Scientist: The target is a bacterial GIY-YIG domain-containing protein.

Target sequence: MKQPAVYILASQRNGTLYIGVTSNLVQRVYQHREILADGFSKQYGVKMLVWFEQHDTMESAIAREKAMKKWHRQWKINLIETQNPEWRDLWDDIIA

Starting minibinder: SMEELIRKALRIMEIPVEALDNPRYGPELRALLRRNIEALIRGDDERSDRYYPLIEELVERNQ

The two are predicted to dock like this:
Amino acid sequence: MKQPAVYILASQRNGTLYIGVTSNLVQRVYQHREILADGFSKQYGVKMLVWFEQHDTMESAIAREKAMKKWHRQWKINLIETQNPEWRDLWDDIIA
Amino acid sequence: SMEELIRKALRIMEIPVEALDNPRYGPELRALLRRNIEALIRGDDERSDRYYPLIEELVERNQ
């Protein structure tokens, strides 16, 4: 089942941010976590899911993701902290 | 090993391992999976995000 979403990964609180888009949020985040957890490379570490936004279509999600990639870093941080001020890894929330 | 990671990725994506043996798209599937995994290991999230939907699309077209 498709779950169009925009998401943000962070290396740590106030760390490196990556904005992505996916048709299946749980599956994509799970792949990221499981491949890196096997320890083939520790250089980049496991990243946290710190924010996400579900959409009805991939078209809408892609448009949102493209807009957000142009934002100043502080705007991205403000977005995260509005709903996730503690920078919790939201993985447990999306699999519940 | 890369083979172990490819099989793990197939399991996560719910793609049967037998798809790798399909002569029409199996080689392309293996190549895309390898590239996606290499990007993940390098921390190249943008490249990995580019390959992931290509894998999904390939499998959908051939099932």

All structures and binding outcomes here are computed, with no measurements behind them.

The first swap is I41L, in helix 3 of the starting binder, our reference, which has no reliable placement on the target. What happens to predicted affinity?

Colleague: It holds about steady, so the reference stays. Leu41 is modelled against the target's Ile35 and Gly39, but trading one aliphatic side chain for another seems to add little.

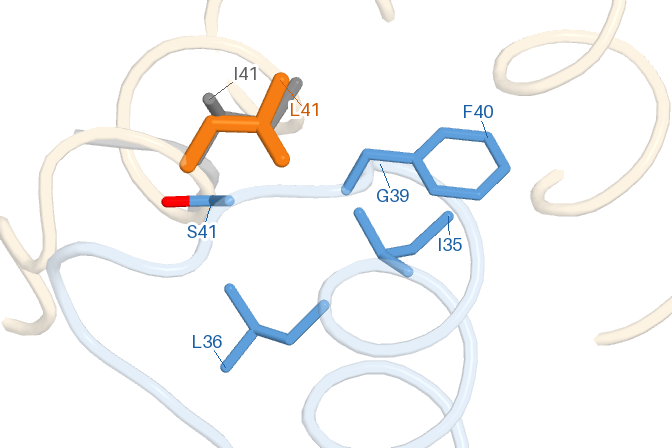
The I41L swap, with the old side chain gray, the new one orange, and target residues including Ile35 and Gly39 blue. Dashes in these pictures mark polar contacts in a single prediction; the description keeps to bonds found in a majority of the models.

Scientist: How would E14W, in a loop, and D49Q, in helix 4, change the interaction? Neither original residue has dependable contacts.

Colleague: They would weaken it, by prediction. The binder still finds no definite position, and the two effects can't be separated.

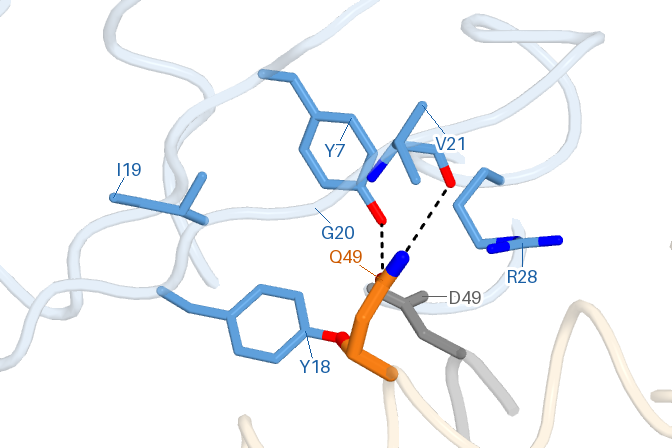
D49Q, with target residues including Tyr7, Tyr18 and Arg28.

Scientist: Is the P53I variant a better binder? Pro53 lies in binder helix 4, with no trustworthy contacts to go on.

Colleague: Yes, it's predicted to be better, and it becomes the reference. Ile53 only grazes the target's Val21, so the benefit may come from the helix itself: proline lacks the backbone NH needed for helical hydrogen bonding, and replacing it could steady the fold.

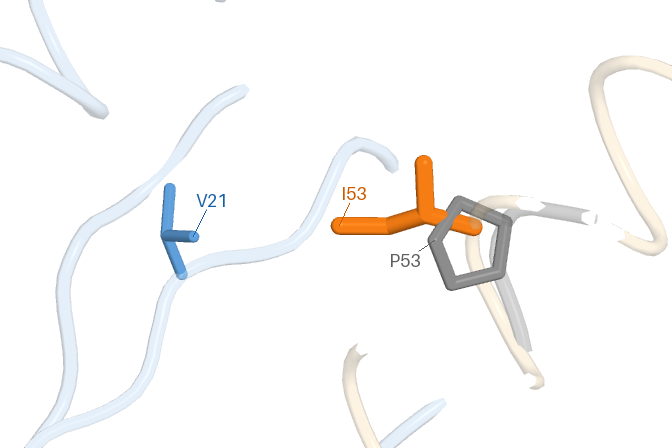
P53I beside the target's Val21.

Scientist: Describe the change in predicted affinity from I12K with I37K. Ile12, in binder helix 1, rests on the target's Tyr30, Gln31 and Glu34 and makes a backbone hydrogen bond to Gln27. Ile37, in helix 3, brushes the target's Ile35.

Colleague: Predicted affinity falls, and the binder's placement becomes uncertain. Charges at these hydrophobic positions may disturb the interface or the fold; either swap could be responsible.

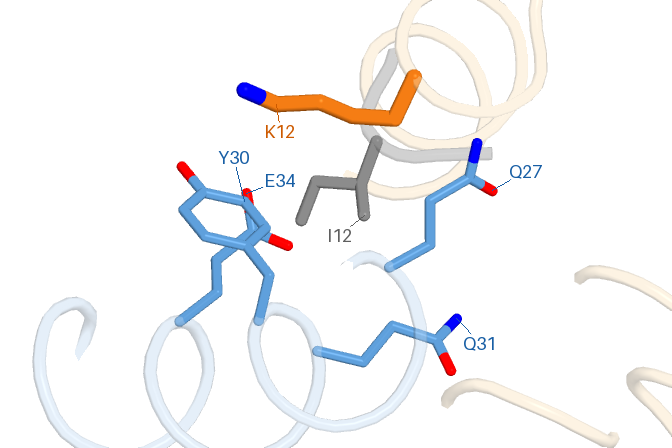
I12K, with target residues Gln27, Tyr30, Gln31 and Glu34.

Scientist: What would I12Q with N36Y do? Binder Ile12 has those same contacts, and Asn36, in helix 3, hydrogen-bonds to the target's Gln31.

Colleague: The modelled interaction weakens, and no convincing arrangement emerges. Both swaps alter partners of target Gln31, which suggests a sensitive patch without showing which matters more.

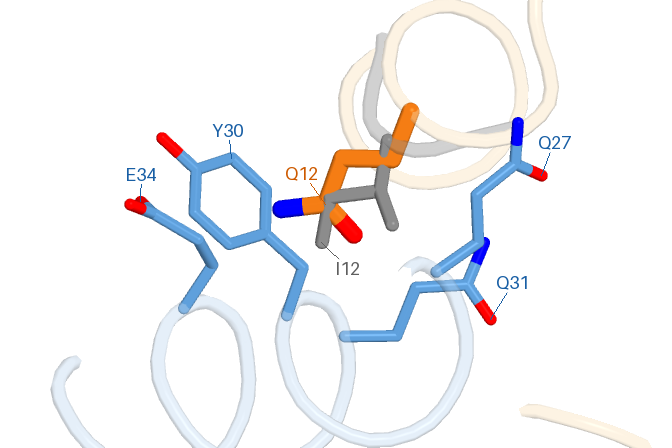
I12Q amid the target's Gln27, Tyr30, Gln31 and Glu34.

Scientist: Does L5I with S48L make a better binder? Leu5, in helix 1, touches the target's Phe40, and Ser48, in helix 4, hydrogen-bonds to the target's Arg28.

Colleague: No, it's predicted to be poorer, with no clear docking position. Leucine can't supply serine's side-chain hydrogen bond, though the altered branching at binder position 5 could also contribute.

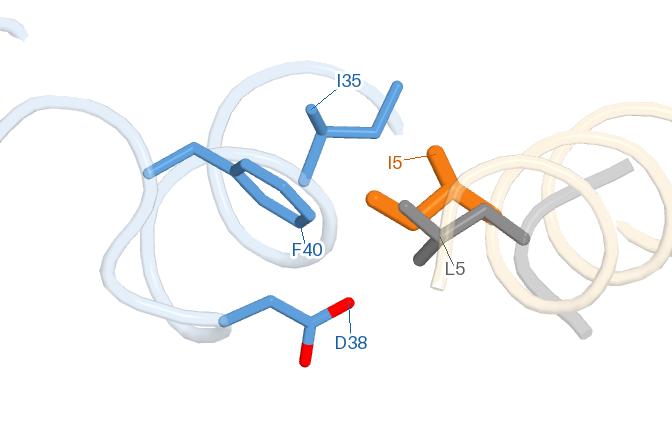
L5I, with target residues Ile35, Asp38 and Phe40.

Scientist: How does predicted affinity respond to Y52F with E56D, both in helix 4? Tyr52 hydrogen-bonds to the target's Gln27 and lies against it, Arg28 and Gln31. Glu56 hydrogen-bonds to the target's Ser23.

Colleague: It rises sharply, and both swaps enter the reference. Phe52 gives up the hydrogen bond but keeps the packing and adds target Asn24. Asp56 keeps its bond to target Ser23, nestles against it and forms a salt bridge with Lys2.

Elsewhere, binder Glu46 gains a backbone hydrogen bond to target Tyr18, and binder Asp49 gains contact with target Tyr7 and a bond to Val21's backbone. Binder Ile12 loses its backbone bond. Together, the smaller side chains may let helix 4 sit closer.

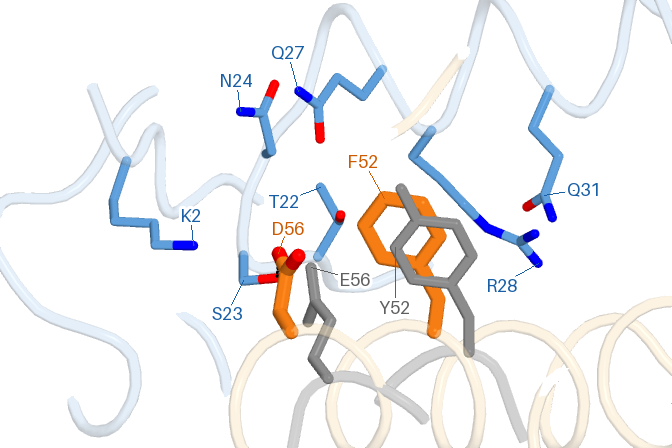
Y52F and E56D, with target residues including Lys2, Ser23, Asn24 and Gln27.

Scientist: How would K8N with I53L affect the interaction? Lys8, in helix 1, touches the target's Glu34 and forms a salt bridge with Asp38. Binder Ile53 now sits against the target's Val21, Thr22 and Met58.

Colleague: They're predicted to weaken it greatly. Asn8 makes no lasting contact, and Leu53 trades target Val21 for Ser23. The binder's Leu40, Glu46 and Asp49 also lose contacts. The missing charge pair, a shifted helix 4, or both could explain it.

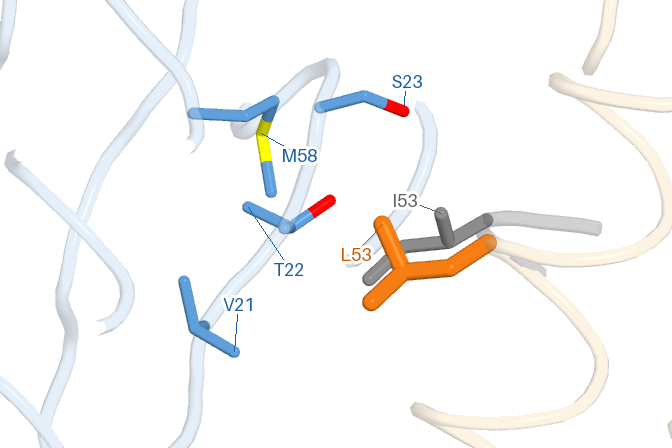
I53L, with target residues Val21, Thr22, Ser23 and Met58.

Scientist: Is the D49Y variant better than the reference? Asp49, in helix 4, lies against and hydrogen-bonds to the target's Tyr7 and Tyr18, bonds to Val21's backbone and forms a salt bridge with Arg28.

Colleague: No, it's predicted to be a far poorer binder, and it can't be placed reliably. A bulky, neutral ring probably can't fit or satisfy a polar site suited to a small carboxylate.

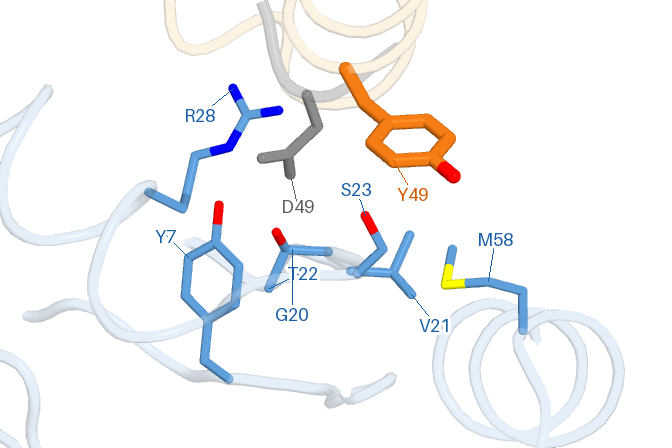
D49Y, with target residues including Tyr7, Val21 and Arg28.

Scientist: Describe the effect of I12L on predicted affinity. Binder Ile12 currently contacts the target's Gln27, Tyr30, Gln31 and Glu34.

Colleague: It falls steeply. Leu12 keeps target Tyr30 and Glu34 but loses both glutamines. The two side chains are equal in size, so shape probably matters: isoleucine branches nearer the backbone and appears to fit this target helix better.

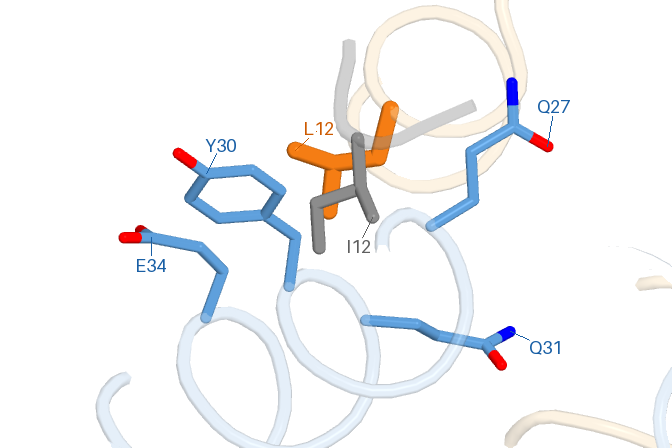
I12L against the target's Gln27, Tyr30, Gln31 and Glu34.

Scientist: How would D45F change the interaction? Asp45, in helix 4, touches the target's Tyr18, makes a backbone hydrogen bond to it and forms a salt bridge with Lys47.

Colleague: It's predicted to strengthen it, and this variant becomes the reference. Phe45 retains the contacts with target Tyr18 and reaches His32 and Leu36. Covering that aromatic and aliphatic surface apparently outweighs the lost salt bridge.

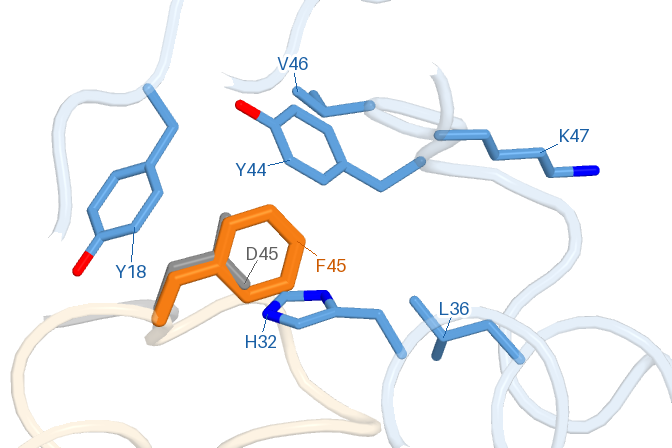
D45F, with target residues including Tyr18, His32, Leu36 and Lys47.

Scientist: Does P27D give a better binder? Pro27, in helix 3, has no persistent contact with the target.

Colleague: No, they're on par in the predictions, so the reference stands. Asp27 doesn't engage the target either, which probably explains the indifference.

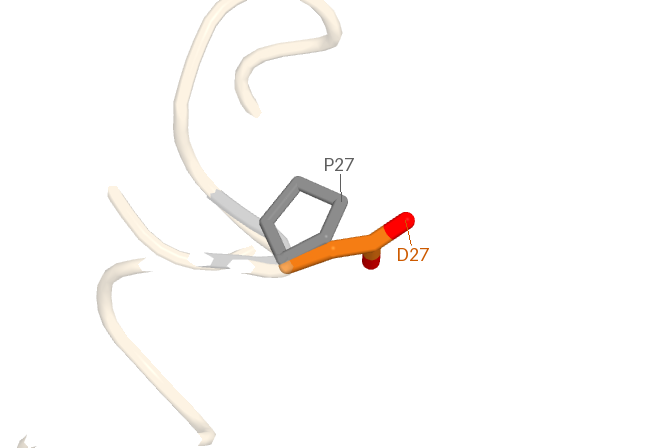
P27D, with no target residue near enough to be drawn.

Scientist: What does D49K do to predicted affinity? Binder Asp49 still links the target's Tyr7, Tyr18, Val21 and Arg28.

Colleague: It drops a long way, and the complex loses its defined arrangement. Lysine can't replace the carboxylate as a hydrogen-bond acceptor, and its positive charge would likely repel target Arg28.

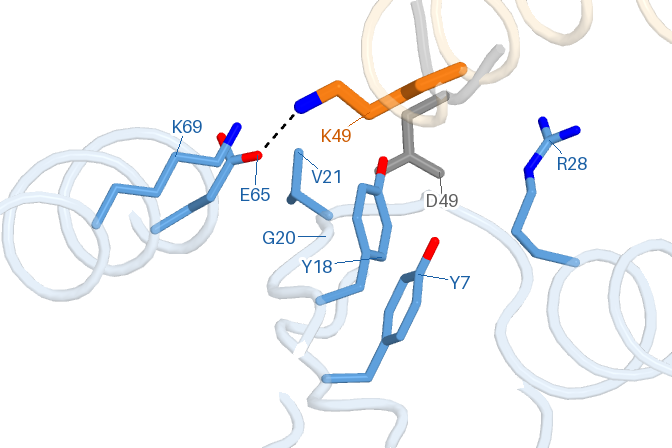
D49K, with target residues including Tyr7, Tyr18 and Arg28.

Scientist: How would F52D alter the interaction? Binder Phe52 lies across the target's Asn24, Gln27, Arg28 and Gln31.

Colleague: It's expected to weaken it. Asp52 forms a salt bridge with target Arg28 and a hydrogen bond to Gln31, but leaves Asn24 and Gln27. Binder Met13 picks up target Gln31, binder Asn36 switches its bond from Gln31 to Arg28, and the binder's Ile53 and Asp56 lose some packing. The ring's broad coverage seems worth more than the new polar links.

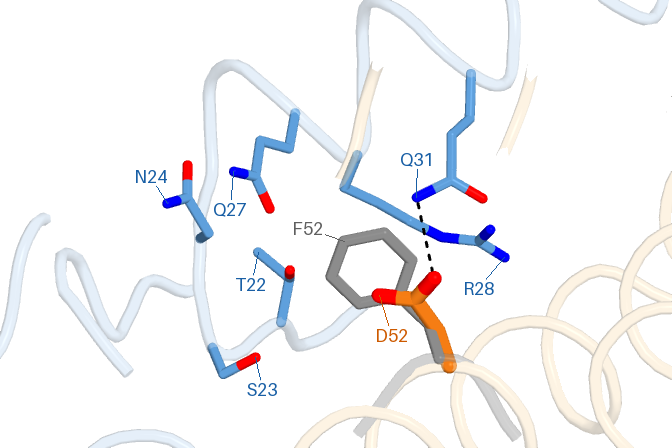
F52D, with target residues including Asn24, Gln27, Arg28 and Gln31.

Scientist: Is I41L an improvement on the present reference? Binder Ile41 now touches the target's Phe40 and makes a backbone hydrogen bond to Ser41.

Colleague: No, predicted binding is about equal, so Ile41 stays. Leu41 keeps the backbone bond and leans on target Ile35 instead of Phe40, plausibly an even exchange of hydrophobic contacts.

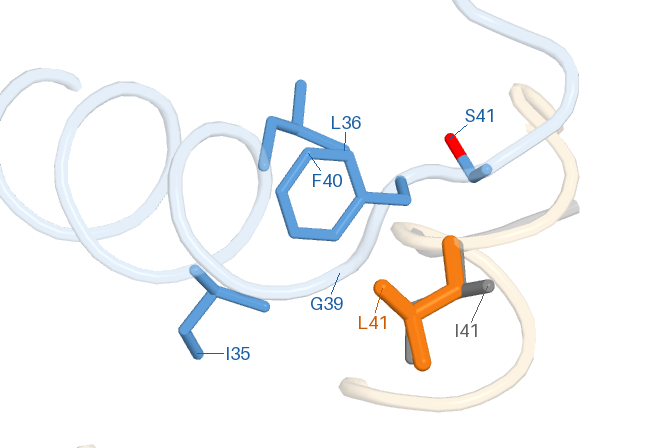
I41L, with target residues including Ile35, Phe40 and Ser41.

Scientist: Describe the change in predicted affinity from D49L. Binder Asp49 has the same network with the target's Tyr7, Tyr18, Val21 and Arg28.

Colleague: It falls heavily, leaving no credible placement. Leucine is close to aspartate in shape but nonpolar. Taken with tyrosine and lysine, this suggests the site depends on the carboxylate's charge and hydrogen bonds.

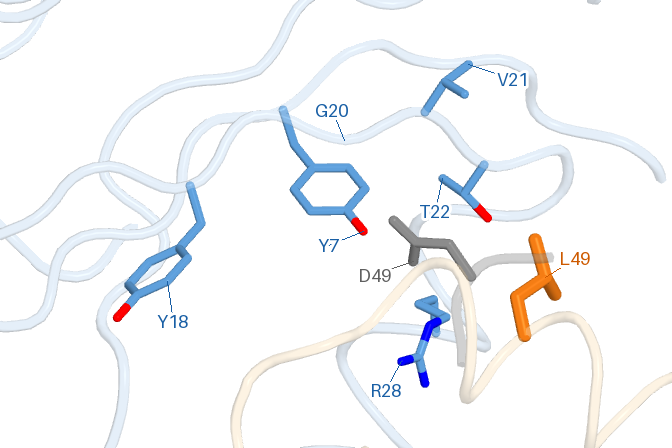
D49L, with target residues including Tyr7, Tyr18, Val21 and Arg28.

Scientist: How would A9T with P27D change the interaction? Ala9, in helix 1, only skims the target's Gln31, and binder Pro27 has no regular target partner.

Colleague: They're predicted to strengthen it, and both join the reference. Thr9 hydrogen-bonds to target Gln31, while Asp27 stays unengaged. Binder Leu5 gains target Ile35, and binder Phe52 loses target Asn24. Since P27D alone makes little difference, threonine and its hydroxyl are the likelier cause.

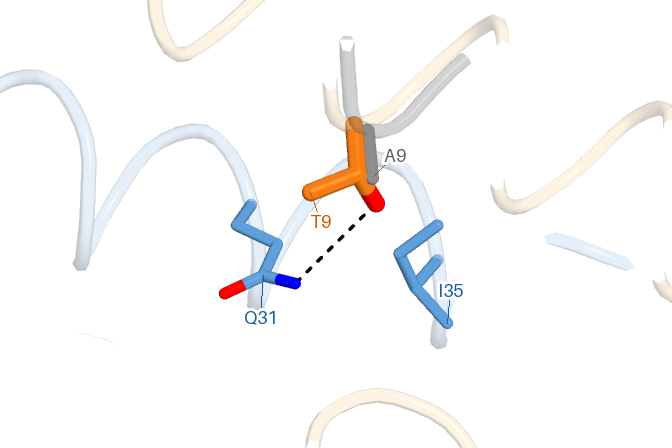
A9T, with target residues Gln31 and Ile35.

Scientist: Is the L40F variant a better binder? Leu40, in helix 3, sits among the target's Gln31, His32, Ile35 and Leu36.

Colleague: No, it's predicted to be poorer. Phe40 loses target Gln31 while keeping the others. The binder's Leu5 and Ile41 come away from target Ile35, and binder Asp49 loses its packing against target Tyr7. The larger ring may wedge the surfaces apart.

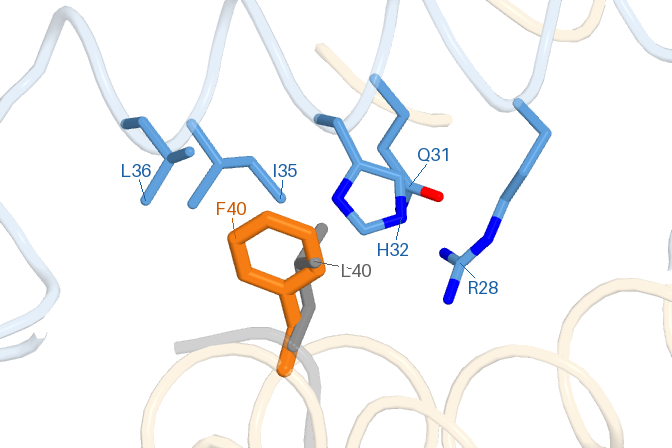
L40F, with target residues including Gln31, His32, Ile35 and Leu36.

Scientist: Which design is best overall?

Colleague: The one carrying A9T, P27D, D45F, Y52F, P53I and E56D. It's predicted to bind far better than the start, with a confidently modelled interface.

Final sequence: SMEELIRKTLRIMEIPVEALDNPRYGDELRALLRRNIEALIRGDFERSDRYFILIDELVERNQ

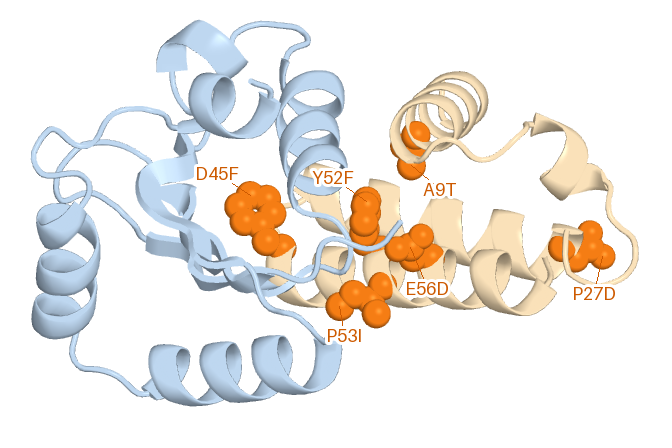
The whole final complex, with the target pale blue, the binder pale orange and side chains that differ from the start as orange spheres.

Scientist: What does this target want from a binder?

Colleague: The predictions favor a helix 4 anchored by a small acidic side chain, Asp49, which meets the target's Tyr7, Tyr18, Arg28 and Val21 backbone. Around it they favor hydrophobic binder residues: Phe45 over target Tyr18, His32 and Leu36, Phe52 across target Gln27, Arg28 and Gln31, and Ile53 against target Val21, Thr22 and Met58. Binder Asp56 bonds to target Ser23, though its benefit is seen only alongside Phe52.

Along the target helix bearing Gln31, they favor closely fitting aliphatic side chains, the binder's Ile12 and Leu40, with Thr9 and Asn36 as hydrogen-bond partners. Binder position 41 accepts isoleucine or leucine, and position 27 proline or aspartate.

They argue against proline at binder position 53, losing the carboxylate at 49, replacing the ring at 52 with aspartate, and enlarging Leu40 to phenylalanine. At position 12, even a swap as conservative as leucine carries a large predicted cost.